Interviewer: What surface of the target does the binder cover?

Designer: A helical patch on an HPt domain-containing protein from unclassified Desulfobacteraceae, where aromatic and aliphatic side chains lie among charged and polar ones. The binder is a nanobody, or VHH. All structures and binding outcomes here are computed predictions, not laboratory measurements.

Interviewer: The target's sequence is: MNLRKLSKNLGLEEEEYLELFELFVESSMEDLNKLWFAIDIASTEKVARIAHSLKGASLNLGLNEFEEIAKAIAKTARNGQLEKTAQLAKTLQEKLDNAVGC

The starting nanobody is: QVQLVESGGGLVQAGGSLRLSCAASGIIFSEYYMAWYRQDPGKQRALVARIFTQGLTVYDDSVKGRFTISRDNAKNTVHLQMNSLKPEDTAVYYCNAMRYPLSGDYWGQGTQVTVSS

Here is the predicted structure of the unmutated complex.
């Protein structure tokens, strides 16, 4: 993650951006848990709603990788491709875990 | 008291197969997502495969097409069929059980898989 570039693009101090990013990671981990449950019960509507929220939050912080994964989760769920949706959820989890390590 | 007990690990030649088993007790097994994780020395545990309560599965890219996770709710067991084994598959494999929205998850003690070239 390029903290200096991301914070500058939003007109924020690096510390201010980091606070928002930490809230994003926490909220996204909670949403990921809900996403796994929604996939398990095959609720494409709940999957799409959770993915839409993740997409919006990612966009607001300029986090393009997270935004693209969230968009793909929503698309595959709407198409009834829940196995692919689950694989994308695993990818999202891996990226969130790596982001905590930053 | 929850117990997850792994078995079926061991030493095998590259290209060979192993079948890992995990027997669960002390949980309502049909309500749990079951998974296999692996751990390399000095690293975090990494997801290898997960099977959901309705039978949906997720695999790490490195094992797709070679490993198959399955569950038997009548016997409270989860299995990992490991085919076309490679030296890179050498690790300690752990059984994992998780249920949303419970806090925390359960782990077995691990079983060693060693693949020689």
């Amino acid at each position: 993650m390029n903290l200096r570039k991301l914070s500058k693009n939003l007109g924020l101090e690096e510390e201010e951006y980091l606070e928002l990013f930490e809230l994003f990671v926490e909220s996204s981990m909670e949403d990921l848990n809900k996403l796994w449950f929604a996939i398990d019960i095959a609720s494409t509507e709940k999957v799409a709603r959770i993915a839409h929220s993740l997409k919006g939050a990612s966009l607001n912080l300029g986090l393009n990788e997270f935004e693209e994964i969230a968009k793909a989760i929503a698309k595959t769920a709407r198409n009834g491709q829940l196995e692919k949706t689950a694989q994308l959820a695993k990818t999202l989890q891996e990226k969130l875990d790596n982001a905590v390590g930053c | 008291q929850v117990q997850l007990v792994e078995s079926g690990g061991g030493l095998v030649q590259a290209g060979g197969s192993l079948r890992l088993s995990c027997a669960a007790s002390g949980i309502i097994f049909s309500e749990y997502y079951m998974a296999w994780y692996r751990q390399d020395p000095g690293k975090q545990r990494a997801l290898v495969a997960r099977i959901f309560t309705q039978g949906l599965t997720v695999y790490d890219d490195s094992v797709k097409g070679r490993f198959t996770i399955s569950r038997d709710n009548a016997k409270n067991t989860v299995h990992l069929q490991m085919n076309s084994l490679k030296p890179e598959d050498t690790a300690v494999y752990y059984c994992n059980a998780m249920r949303y929205p419970l806090s925390g998850d359960y782990w077995g003690q691990g079983t060693q898989v060693t693949v020689s070239s």

Residues are numbered sequentially along each chain, not by an antibody scheme. What happens with T53R, in the binder's CDR2 loop?

Designer: Predicted affinity is lower than for the starting design, which remains the running best. A small hydroxyl-bearing side chain becomes long and positively charged. Neither design has a reliable placement on the target, so no contact can be blamed.

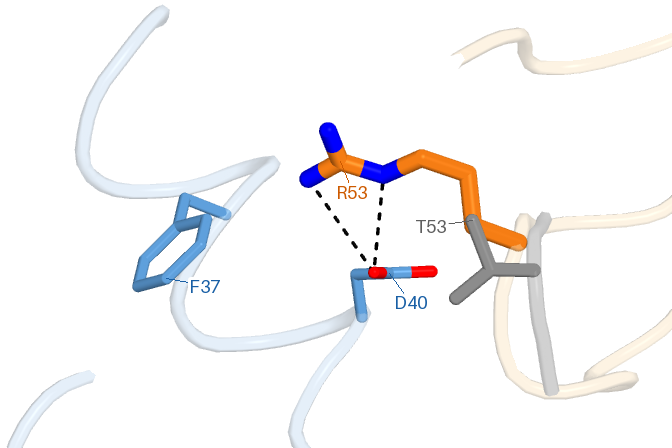
The T53R swap near target Phe37 and Asp40, with the old side chain in gray, the new one in orange and target residues in blue. Each close-up shows one of several predicted models, with close polar atoms joined by dashes; the description keeps to bonds found in a majority of the models.

Interviewer: What about Y100F, in CDR3?

Designer: That variant is expected to be a weaker binder than the start. Phenylalanine keeps the ring and drops the hydroxyl, but with both complexes uncertain, I cannot say whether that hydroxyl has a partner.

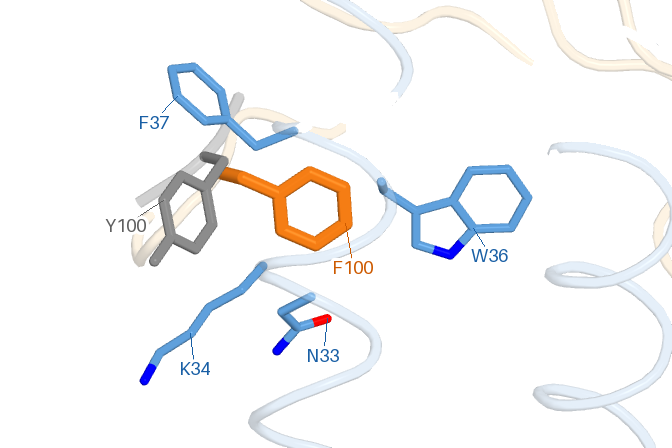
Y100F, shown with target Asn33, Lys34, Trp36 and Phe37.

Interviewer: And L56W, in CDR2?

Designer: The swap is predicted to weaken binding. Tryptophan is bulkier and more rigid than leucine and may be harder to accommodate, though there is no dependable geometry to confirm that.

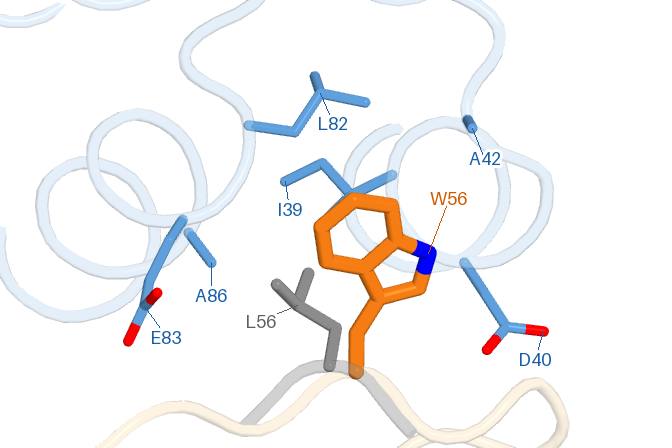
L56W, with target residues including Ile39, Leu82, Glu83 and Ala86.

Interviewer: How does T53V fare?

Designer: Its predicted affinity is lower than the running best's. Valine has nearly threonine's shape, with a methyl in place of the hydroxyl. That hints at a role for the hydroxyl, although the contacts remain unresolved.

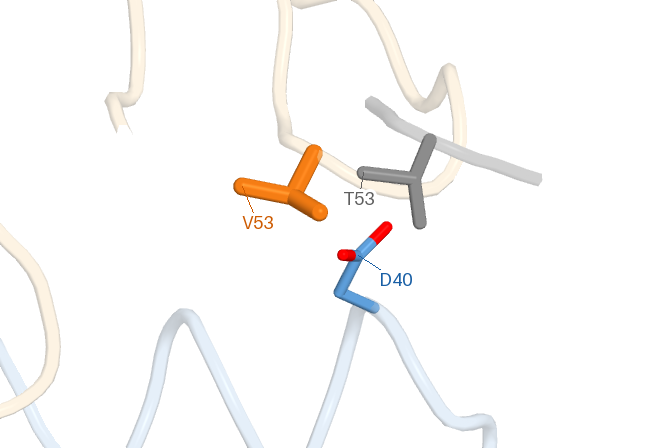
T53V beside target Asp40.

Interviewer: What does Y100S do?

Designer: It is predicted to weaken binding. Serine offers a hydroxyl on a much shorter side chain, without the ring. The nanobody's position is still unsettled, so the cause is unclear.

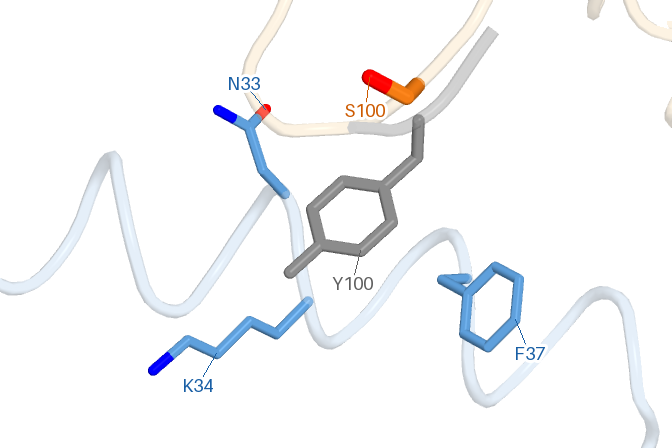
Y100S, drawn with target Asn33, Lys34 and Phe37.

Interviewer: Over in CDR1, what comes of Y33H?

Designer: A weaker binder is expected. Histidine has a smaller, more polar ring than tyrosine, but neither version is placed well enough to tell what that ring touches.

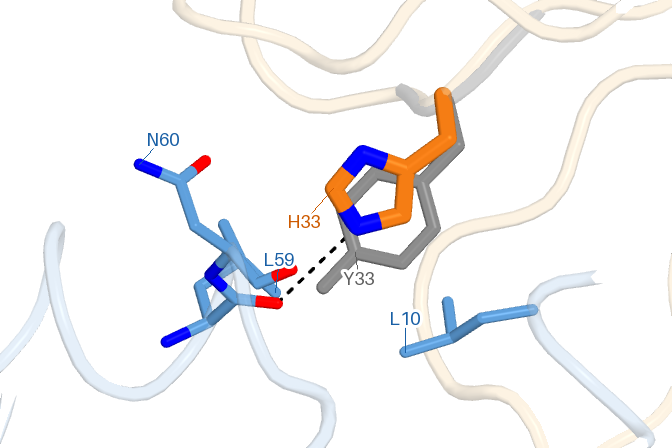
Y33H with target Leu10, Leu59 and Asn60, the old binder superimposed on the new pose.

Interviewer: And Q54D, in CDR2?

Designer: Predicted affinity is lower. A neutral amide becomes a shorter, negatively charged side chain. Without a trustworthy interface, I cannot separate the effect of charge from that of reach.

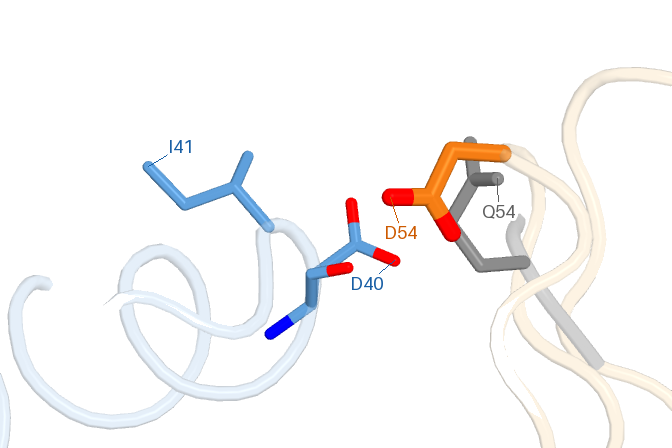
Q54D alongside target Asp40 and Ile41.

Interviewer: What is the outcome for T53K?

Designer: It is expected to be a weaker binder than the start, again with no clear placement. Arginine, valine and lysine all remove threonine's hydroxyl, so one inference is that this position prefers a small hydrogen-bonding side chain.

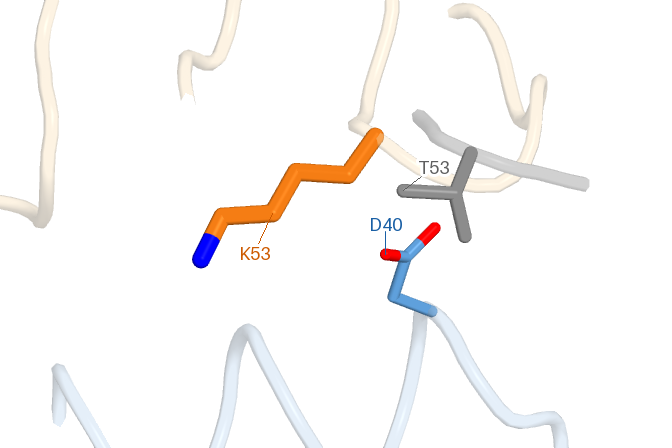
T53K, shown with target Asp40.

Interviewer: How about Y59K, at the far end of CDR2?

Designer: This swap is predicted to weaken binding. It trades a broad aromatic surface for a flexible, positive chain. The modelled complexes are too uncertain to explain the difference.

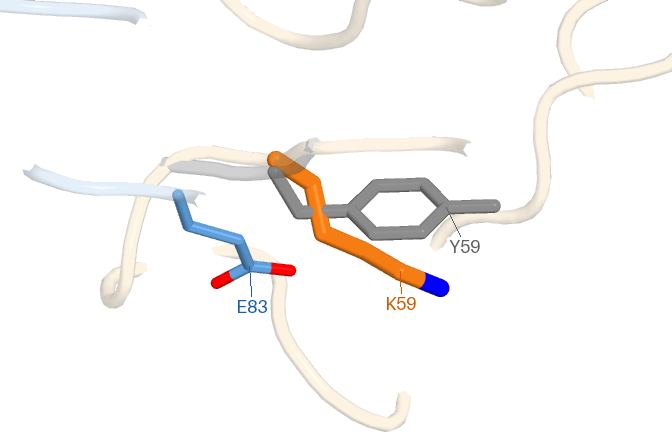
Y59K and target Glu83, with the old binder overlaid on the new pose.

Interviewer: What happens with F52Y, in the same loop?

Designer: Predicted affinity is lower than for the start. The only addition is a hydroxyl at the ring's tip, and its surroundings cannot be assigned with confidence.

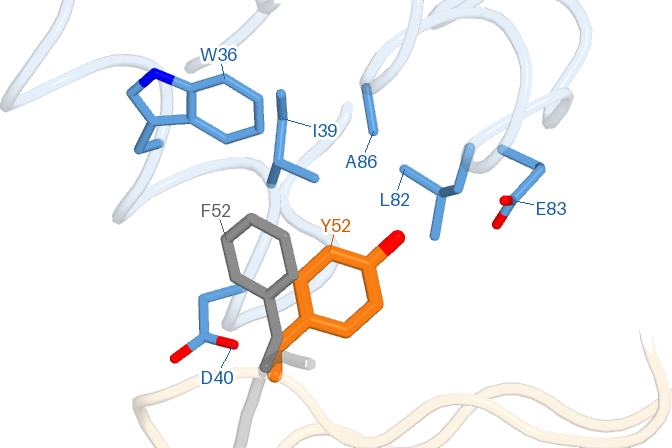
F52Y among target residues including Trp36, Ile39, Asp40 and Ala86.

Interviewer: And Y100L?

Designer: That variant is expected to bind more weakly, and it has no settled orientation either. Leucine is hydrophobic but lacks both ring and hydroxyl. Since phenylalanine and serine also fall short, the binder's Tyr100 may benefit from having both features together.

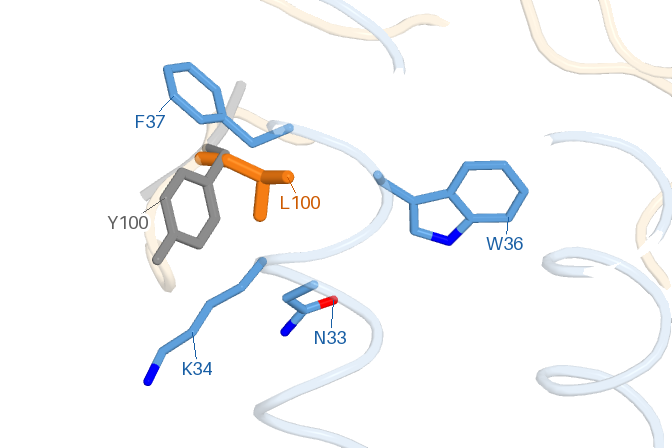
Y100L near target Asn33, Lys34, Trp36 and Phe37.

Interviewer: What does L56M do?

Designer: It is predicted to strengthen binding greatly, and this variant becomes the running best. With leucine, the nanobody has no reliable placement. With methionine, it takes up a defined one, where its Met56 rests against target Leu82 and Glu83.

Methionine is unbranched and flexible, so it can plausibly mould itself to a leucine and the nonpolar stem of a glutamate. Branched leucine and bulky tryptophan both do less well at this binder position, which suggests that fit matters more than sheer hydrophobic size.

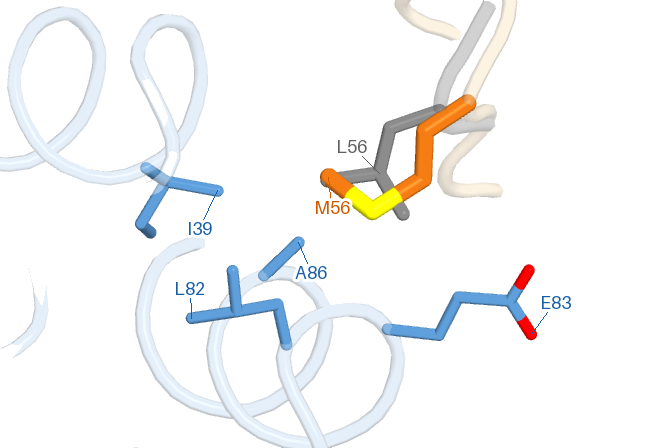
L56M with target Ile39, Leu82, Glu83 and Ala86.

Interviewer: With Met56 carried forward, how does R99I in CDR3 fare?

Designer: Predicted affinity is lower than for the running best, so Arg99 stays. Neither arginine nor isoleucine touches the target consistently, leaving the result unexplained by contacts. An indirect effect on the loop's shape is possible.

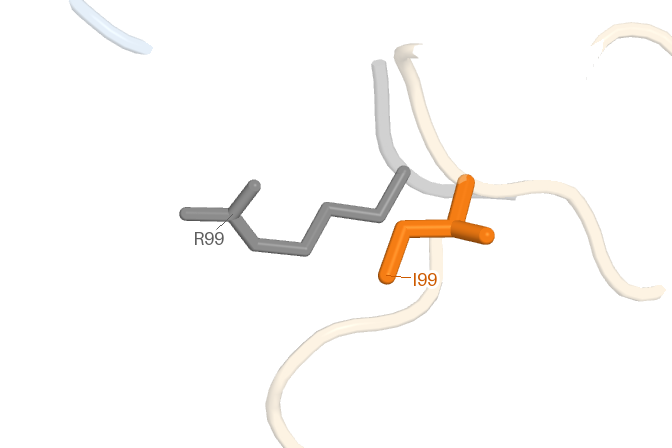
R99I, with no target residue near enough to appear.

Interviewer: What about F52Y on this background?

Designer: It is expected to be a much weaker binder. In the running best, the binder's Phe52 nestles against target Trp36, Ile39, Asp40 and Ala86. With tyrosine, the complex no longer has a dependable arrangement.

Those surroundings are largely nonpolar, and I would infer that the added hydroxyl either lacks room or is costly to bury. The swap is unfavorable on both backgrounds, however conservative it looks.

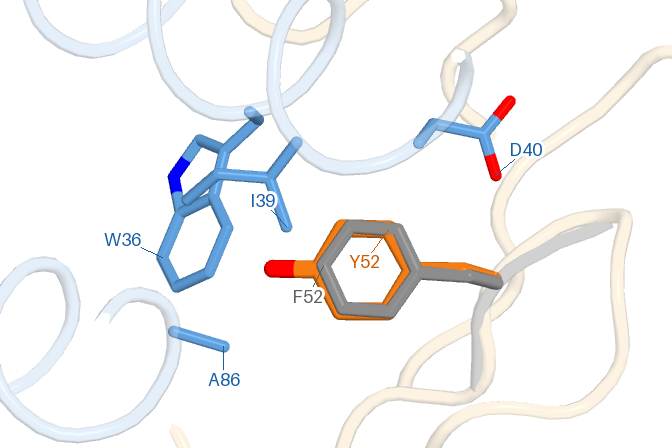
F52Y with target Trp36, Ile39, Asp40 and Ala86, the variant superimposed on the earlier design's pose.

Interviewer: And R50L, at the start of CDR2?

Designer: The swap is predicted to weaken binding and is not kept. Leucine lies against target Trp36, just as arginine does. The losses appear elsewhere: binder Tyr33 no longer touches target Phe37, and the binder's framework residue Leu47 parts from target Trp36.

Arginine's long chain and flat, charged tip can suit a tryptophan ring, and here they may also help hold the neighboring side chains in position.

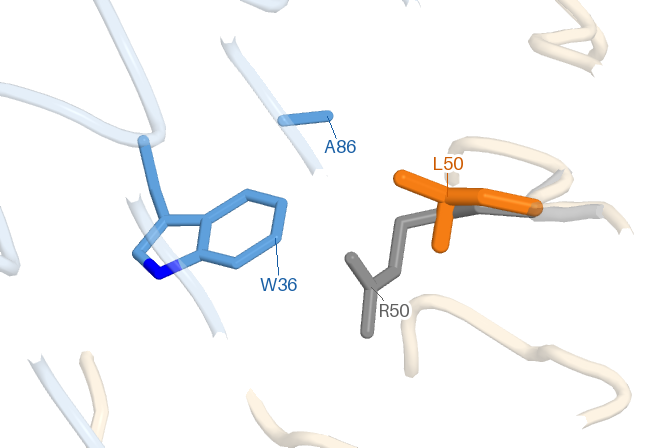
R50L with target Trp36 and Ala86, the old binder overlaid on the new pose.

Interviewer: What comes of Y33M, in CDR1?

Designer: Predicted affinity is much higher, and the swap joins L56M in the running best. The binder's Tyr33 touches target Trp36, Phe37 and Asp40. Met33 keeps Trp36 and Asp40 but gives up Phe37, while Met98, in the binder's CDR3, gains a contact with target Trp36.

A slimmer, flexible side chain may let the loops settle more closely around that tryptophan. Histidine is unfavorable here, albeit on the starting background, so simply being smaller than tyrosine seems insufficient. Methionine's pliable, nonpolar character probably matters too.

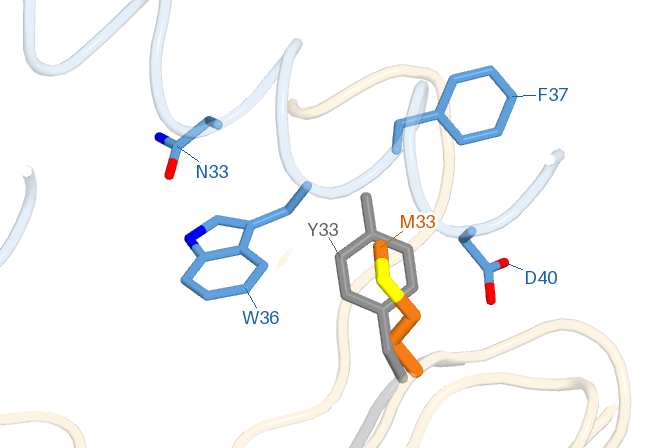
Y33M, shown with target Asn33, Trp36, Phe37 and Asp40.

Interviewer: How does V58I, in CDR2, compare with that design?

Designer: It is expected to be a stronger binder and becomes the running best. The binder's Val58 meets target Trp36, Ala86 and Gln87, whereas Ile58 meets only Trp36 and Ala86. The contacts alone do not explain the gain. Isoleucine's extra carbon may fill the space beside those nonpolar residues more snugly.

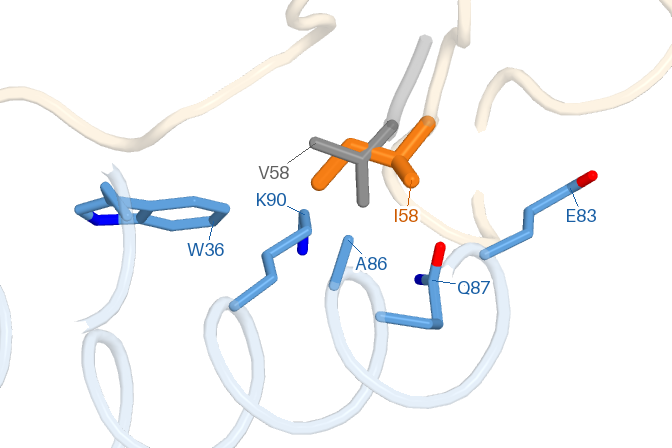
V58I with target residues including Trp36, Ala86 and Gln87.

Interviewer: Which design is best overall?

Designer: The one carrying Y33M, L56M and V58I. Its predicted affinity is much higher than the starting nanobody's, and its interface is modelled with confidence.

Its sequence is: QVQLVESGGGLVQAGGSLRLSCAASGIIFSEYMMAWYRQDPGKQRALVARIFTQGMTIYDDSVKGRFTISRDNAKNTVHLQMNSLKPEDTAVYYCNAMRYPLSGDYWGQGTQVTVSS

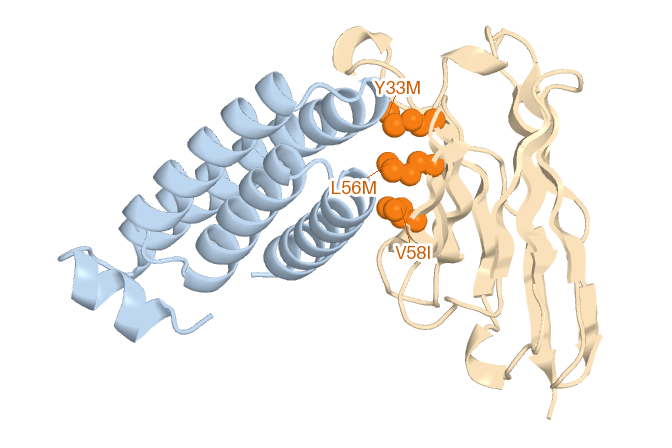
The whole final complex, with the target in pale blue, the binder in pale orange and the side chains that differ from the start as orange spheres.

Interviewer: So what does this target want from a binder?

Designer: The predictions favor close packing around target Trp36, supplied by the binder's Met33, Leu47, Arg50, Phe52, Ile58 and Met98. They prefer flexible methionine at binder position 33, arginine over leucine at 50, a ring without a hydroxyl at 52, and isoleucine over valine at 58. Beside that core, they favor methionine at 56, against target Leu82 and Glu83, and tyrosine at 100, against target Phe37.

Polar contacts complete the modelled interface. Binder Thr53 hydrogen-bonds to target Asp40 through both backbone and side chain, which may explain the preference for threonine. Binder Tyr37 hydrogen-bonds to target Gln93, and binder Tyr59 has a backbone hydrogen bond with target Gln87. Binder Asp60 forms a salt bridge with target Lys90, though it also sits near the like charge of target Glu94. No variant tests the framework contacts at binder positions 37, 47 and 60, so their importance is unknown.

The predictions argue against a bulky ring at binder position 56, histidine at 33, and long positive side chains or valine at 53. They also favor leaving the binder's Gln54, Tyr59 and Arg99 alone, on the evidence of a single swap each. Their strongest warning is against adding a hydroxyl to the binder's Phe52, whose plain ring appears well suited to the patch formed by target Trp36, Ile39 and Ala86.